User: The target is a bacterial peroxiredoxin.

Target sequence: MVLRAGEAAPDFELTNHRRSPVKLSDFKGKKNVVLAFHPMAFTPVCANQMTGLETDLQRFEQADAVVFGISTDPQPSKAGWATALGGISFDMLSDFHPHGAVSRQYDVYNEKDGVSARAVFVIDKQGRIAWSKLYEMSQQPDNGEILAALDGVNR

Starting binder: DREEELKEYLEYFEKKFNYLIDEIIELLENGDLKDPETRKELEKQIIWLRALAKSFPYFVKEMKKQ

All structures and binding effects discussed here are computed, not measured.

What does E5M+K16M do to the binder?

Reply: Predicted affinity decreases sharply. In the starting binder, E5 rests against target H97, while K16 touches target F42 and hydrogen-bonds to the backbone of A41. The variant cannot be placed reliably, so contacts don't explain the loss.

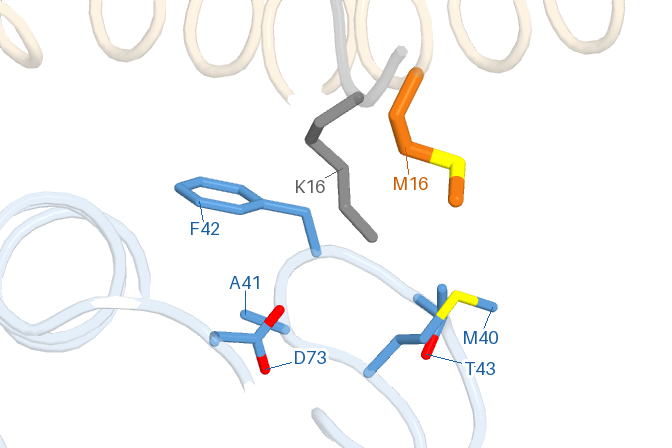
K16M overlaid on the starting pose near target A41 and F42, with the old side chain gray, the new orange and target residues blue. Dashes in these pictures mark polar contacts in a single prediction; only those that persist from model to model count as bonds in the text.

User: What about E8W+Y12E+A51P+S55M?

Reply: This is expected to be a much weaker binder, with no dependable pose. The parent, meaning the best design so far, hydrogen-bonds through E8 to target H97 and through Y12 to target D73 and S77. Glutamate might repel D73, and proline might disrupt the binder's second helix.

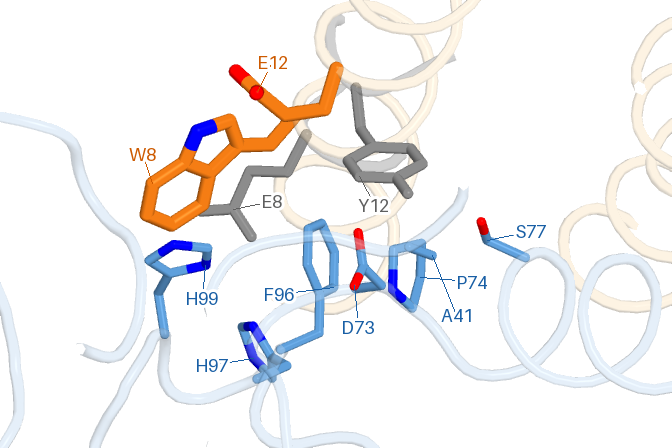
Y12E and E8W overlaid on the parent's pose near target D73, S77 and H97.

User: And D1S+E62Q?

Reply: Predicted affinity increases, making this the parent. Binder position 1 has no lasting contact either way. Position 62 trades a salt bridge with target R19 for packing against P76, so that bridge seems dispensable, though neither substitution is isolated.

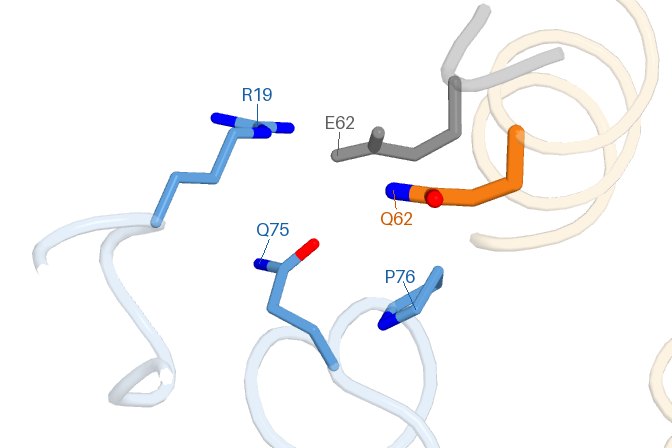
E62Q beside target R19, Q75 and P76.

User: How does Y12D+E41V+L52V+F59W fare?

Reply: It is predicted to be very harmful. Binder D12 loses tyrosine's hydrogen bonds and brings a negative charge close to target D73, probably causing repulsion. V52 still meets target F42, but W59 keeps only target P76, giving up P74 and S77.

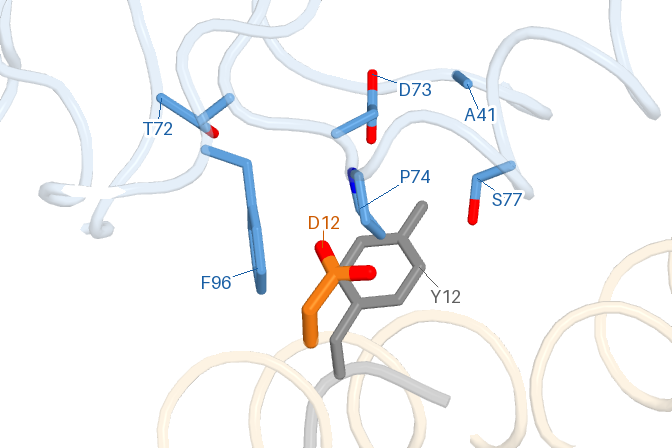
Y12D near target D73, P74 and S77.

User: What happens with E8K+K16R+E41K+W48Y?

Reply: Predicted affinity decreases greatly. Binder K8 lacks the hydrogen bond to target H97, though R16 preserves the one to target A41. Y48 keeps target F42 and reaches A84 but loses T43, P44 and A47, suggesting that tryptophan's larger ring covers this patch better.

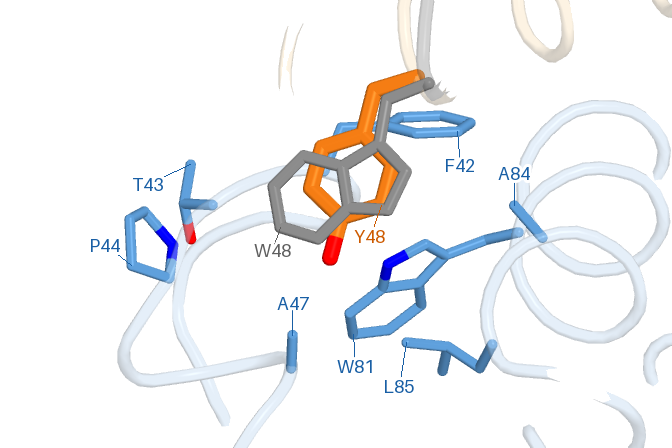
W48Y among target F42, T43, P44 and A84.

User: And Y9Q+K16P?

Reply: A much weaker binder is expected, and its placement is uncertain. The substitutions remove a ring lying against target P74 and F96 and a lysine bonded to target A41. Proline, lacking a backbone amide hydrogen, may also destabilize the binder's first helix.

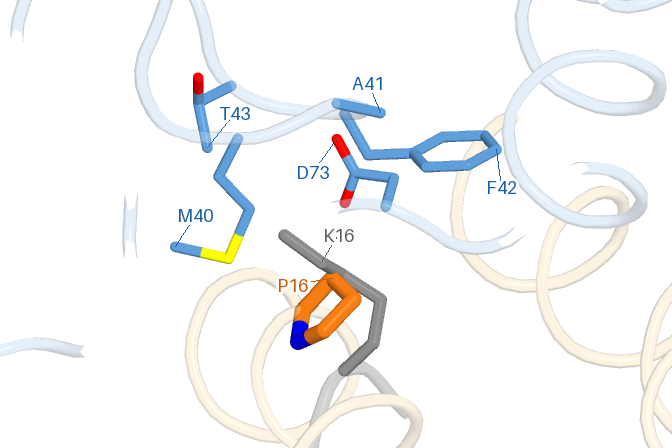
K16P near target M40, A41 and F42.

User: What about Y19F+L52I?

Reply: The pair is predicted to be harmless, but the parent stays. Binder F19 touches target T43 as tyrosine does, so the hydroxyl looks unnecessary. Position 52 shifts from target F42 to S77.

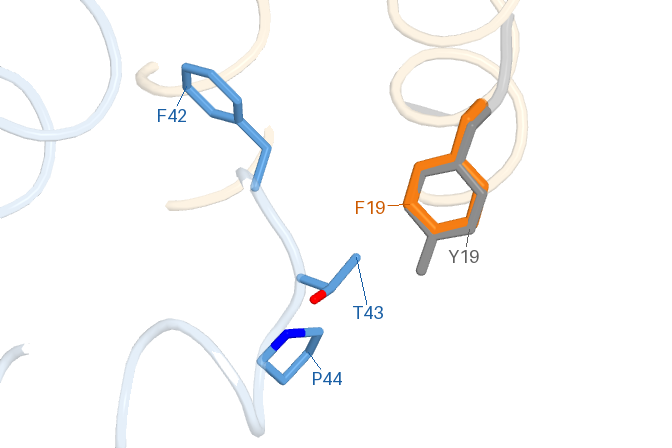
Y19F beside target F42, T43 and P44.

User: And E8L+Y19F+L20M+Q62V?

Reply: Predicted affinity decreases. Binder L8 contacts target F96 and H99 but loses the hydrogen bond to H97. M20 retains target F42, and V62 moves from target P76 to R19. Meanwhile, F19 and F59 slip off target T43 and P74, respectively, so several small losses may add up.

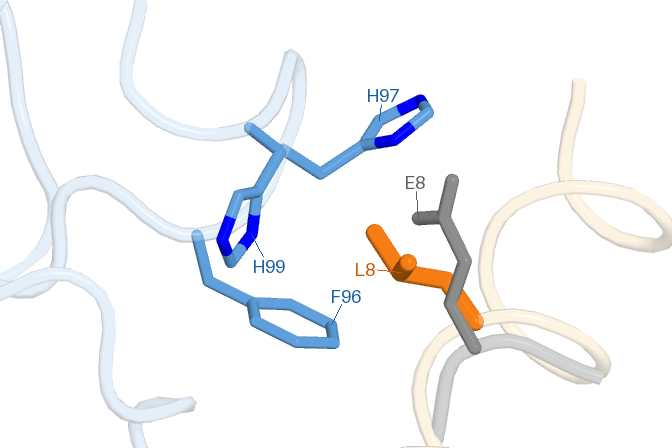
E8L near target F96, H97 and H99.

User: How about E5Q+Y9N+Y12F+K16M?

Reply: This variant is expected to bind far more weakly. Phenylalanine lacks the hydroxyl that binder Y12 offers target D73 and S77. That could matter, but with several substitutions and no trustworthy pose, the cause remains open.

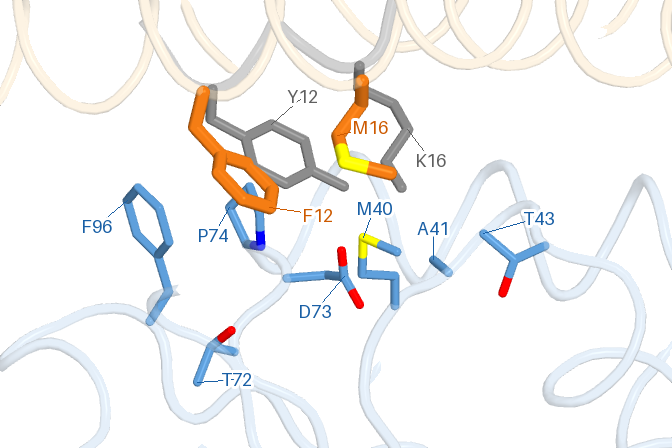
Y12F and K16M overlaid on the parent's pose near target A41 and D73.

User: What does Y19F+W48P+F59Y do?

Reply: It is predicted to be severely harmful, and no clear binding arrangement emerges. W48P removes the ring covering target F42, T43, P44 and A47 and may kink the second helix. F59Y, altering a contact with target P74 and P76, could contribute too.

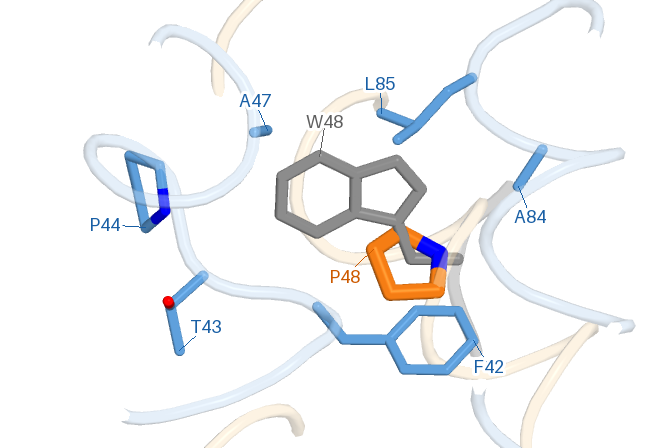
W48P overlaid on the parent's pose near target F42, P44 and A47.

User: And Y9G+K16M+Y58E?

Reply: Predicted affinity increases greatly, and this becomes the parent. Binder M16 gives up the hydrogen bond to target A41 and lies against M40 and F42, nonpolar partners suited to methionine. G9 only grazes target F96, while E58 keeps target P76. Elsewhere, binder F13 gains target P74, and S55 hydrogen-bonds to the backbone of target P76, perhaps because the helices settle differently. K16M also appears in variants predicted to be much weaker, so it cannot take sole credit.

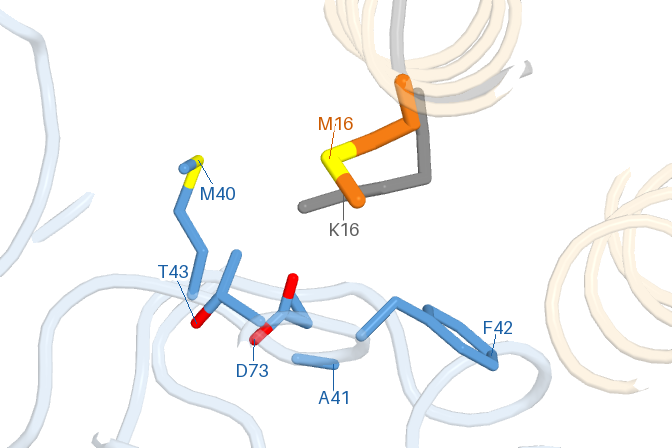
K16M beside target M40, A41 and F42.

User: What about F13Y+M16A+I47F?

Reply: Predicted affinity is essentially unchanged, so the parent stays. Binder A16 no longer reaches target M40 and F42, while Y13 keeps target P74. New contacts may compensate, including F47 against target A84 and a salt bridge from E58 to target R19.

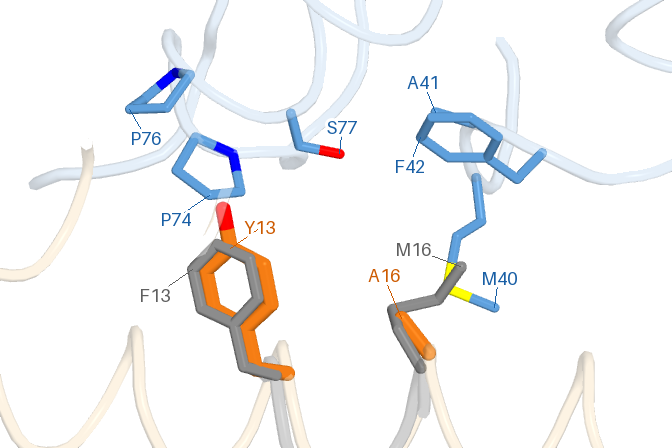
F13Y and M16A near target M40, F42 and P74.

User: And E8R+F13Y+I47T+S55A?

Reply: This is expected to be a stronger binder and becomes the parent. Binder Y13 keeps target P74 and adds a hydrogen bond to S77, while E58 pairs with target R19. R8 lies against target F96 and H99, A55 stays on target P76, and T47 only brushes target A84. The new contacts may outweigh the hydrogen bonds lost at positions 8 and 55, although F13Y and the salt bridge also occur in the preceding, neutral variant.

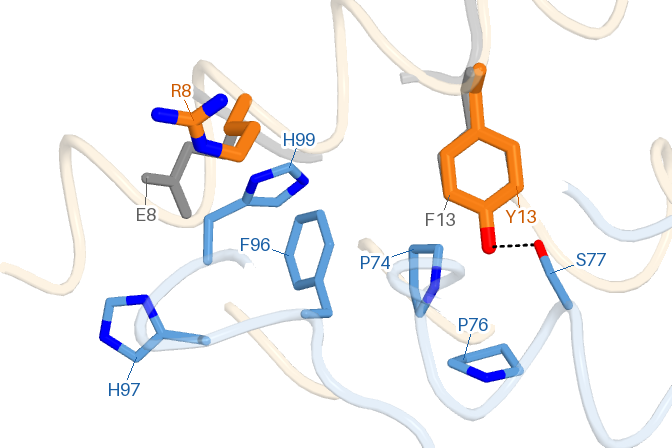
E8R and F13Y near target P74, S77, F96 and H99.

User: How does Y12W+E58S fare?

Reply: Predicted affinity decreases steeply. Binder W12 still hydrogen-bonds to target D73 and adds contact with F42, but loses the bond to S77. S58 drops the salt bridge to target R19, which now has binder K65's like charge nearby. Either change could be responsible.

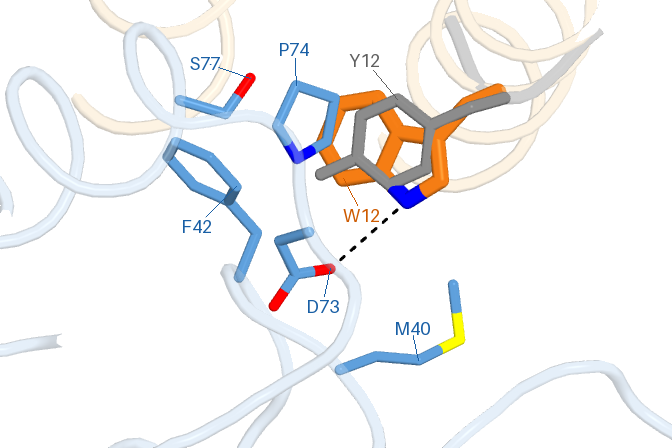
Y12W among target F42, D73 and S77.

User: And E5I+Y12K?

Reply: The combination is predicted to be harmful. Binder I5 keeps the contacts with target F96 and H97, which points suspicion at K12. Despite its positive charge, it leaves target D73 and S77, hydrogen-bonding instead to T72 and the G114 backbone.

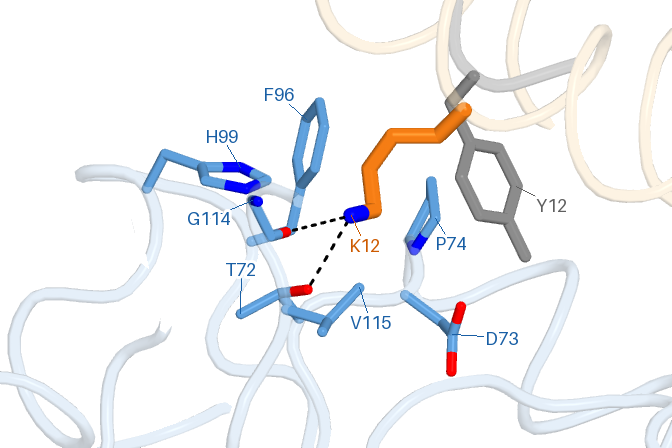
Y12K near target T72, D73 and G114.

User: What about Y12R+K15E?

Reply: A far weaker binder is expected. Binder R12 abandons target D73, P74 and S77 for M40 and the G114 backbone, and E15 also touches target M40. A flexible cation apparently replaces tyrosine poorly, though K15E may share the blame.

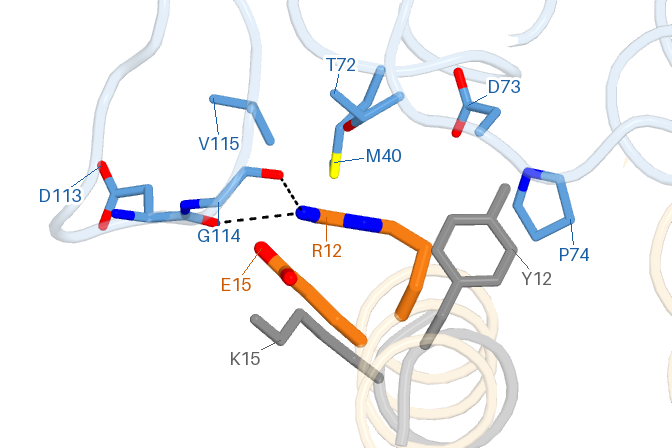
Y12R and K15E near target M40, D73, D113 and G114.

User: Which design is best overall, and what does this target want?

Reply: The best carries D1S+E8R+Y9G+F13Y+K16M+I47T+S55A+Y58E+E62Q and is expected to be a much stronger binder than the start, with a confidently modelled interface.

Final sequence: SREEELKRGLEYYEKMFNYLIDEIIELLENGDLKDPETRKELEKQITWLRALAKAFPEFVKQMKKQ

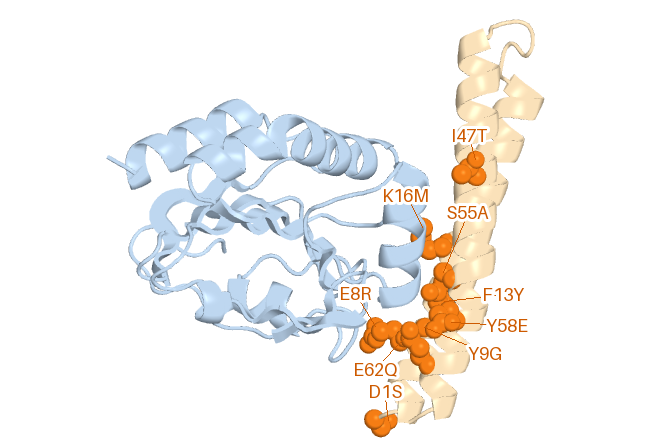
The final complex, with the target pale blue, the binder pale orange and substituted side chains as orange spheres.

The predictions favor tyrosine at binder position 12, whose ring rests on target P74 while its hydroxyl bonds to D73 and S77. Every variant replacing it fares worse, though always alongside other substitutions. Binder Y13 offers similar chemistry next door, and F59 adds aromatic contact with target P74 and F96.

Around target F42, they favor nonpolar side chains: the binder's broad W48, supported by M16, L20, A51 and L52, with some latitude at 16 and 52. Target P76 is covered by the binder's small A55 and polar E58 and Q62, with E58 also balancing the charge of target R19. The long side chains of binder E5 and R8 lie against target F96.

The predictions argue against prolines within the binder's helices, negative charge facing target D73, and shrinking W48. Because the gains all come from combined substitutions, those sets are best kept together.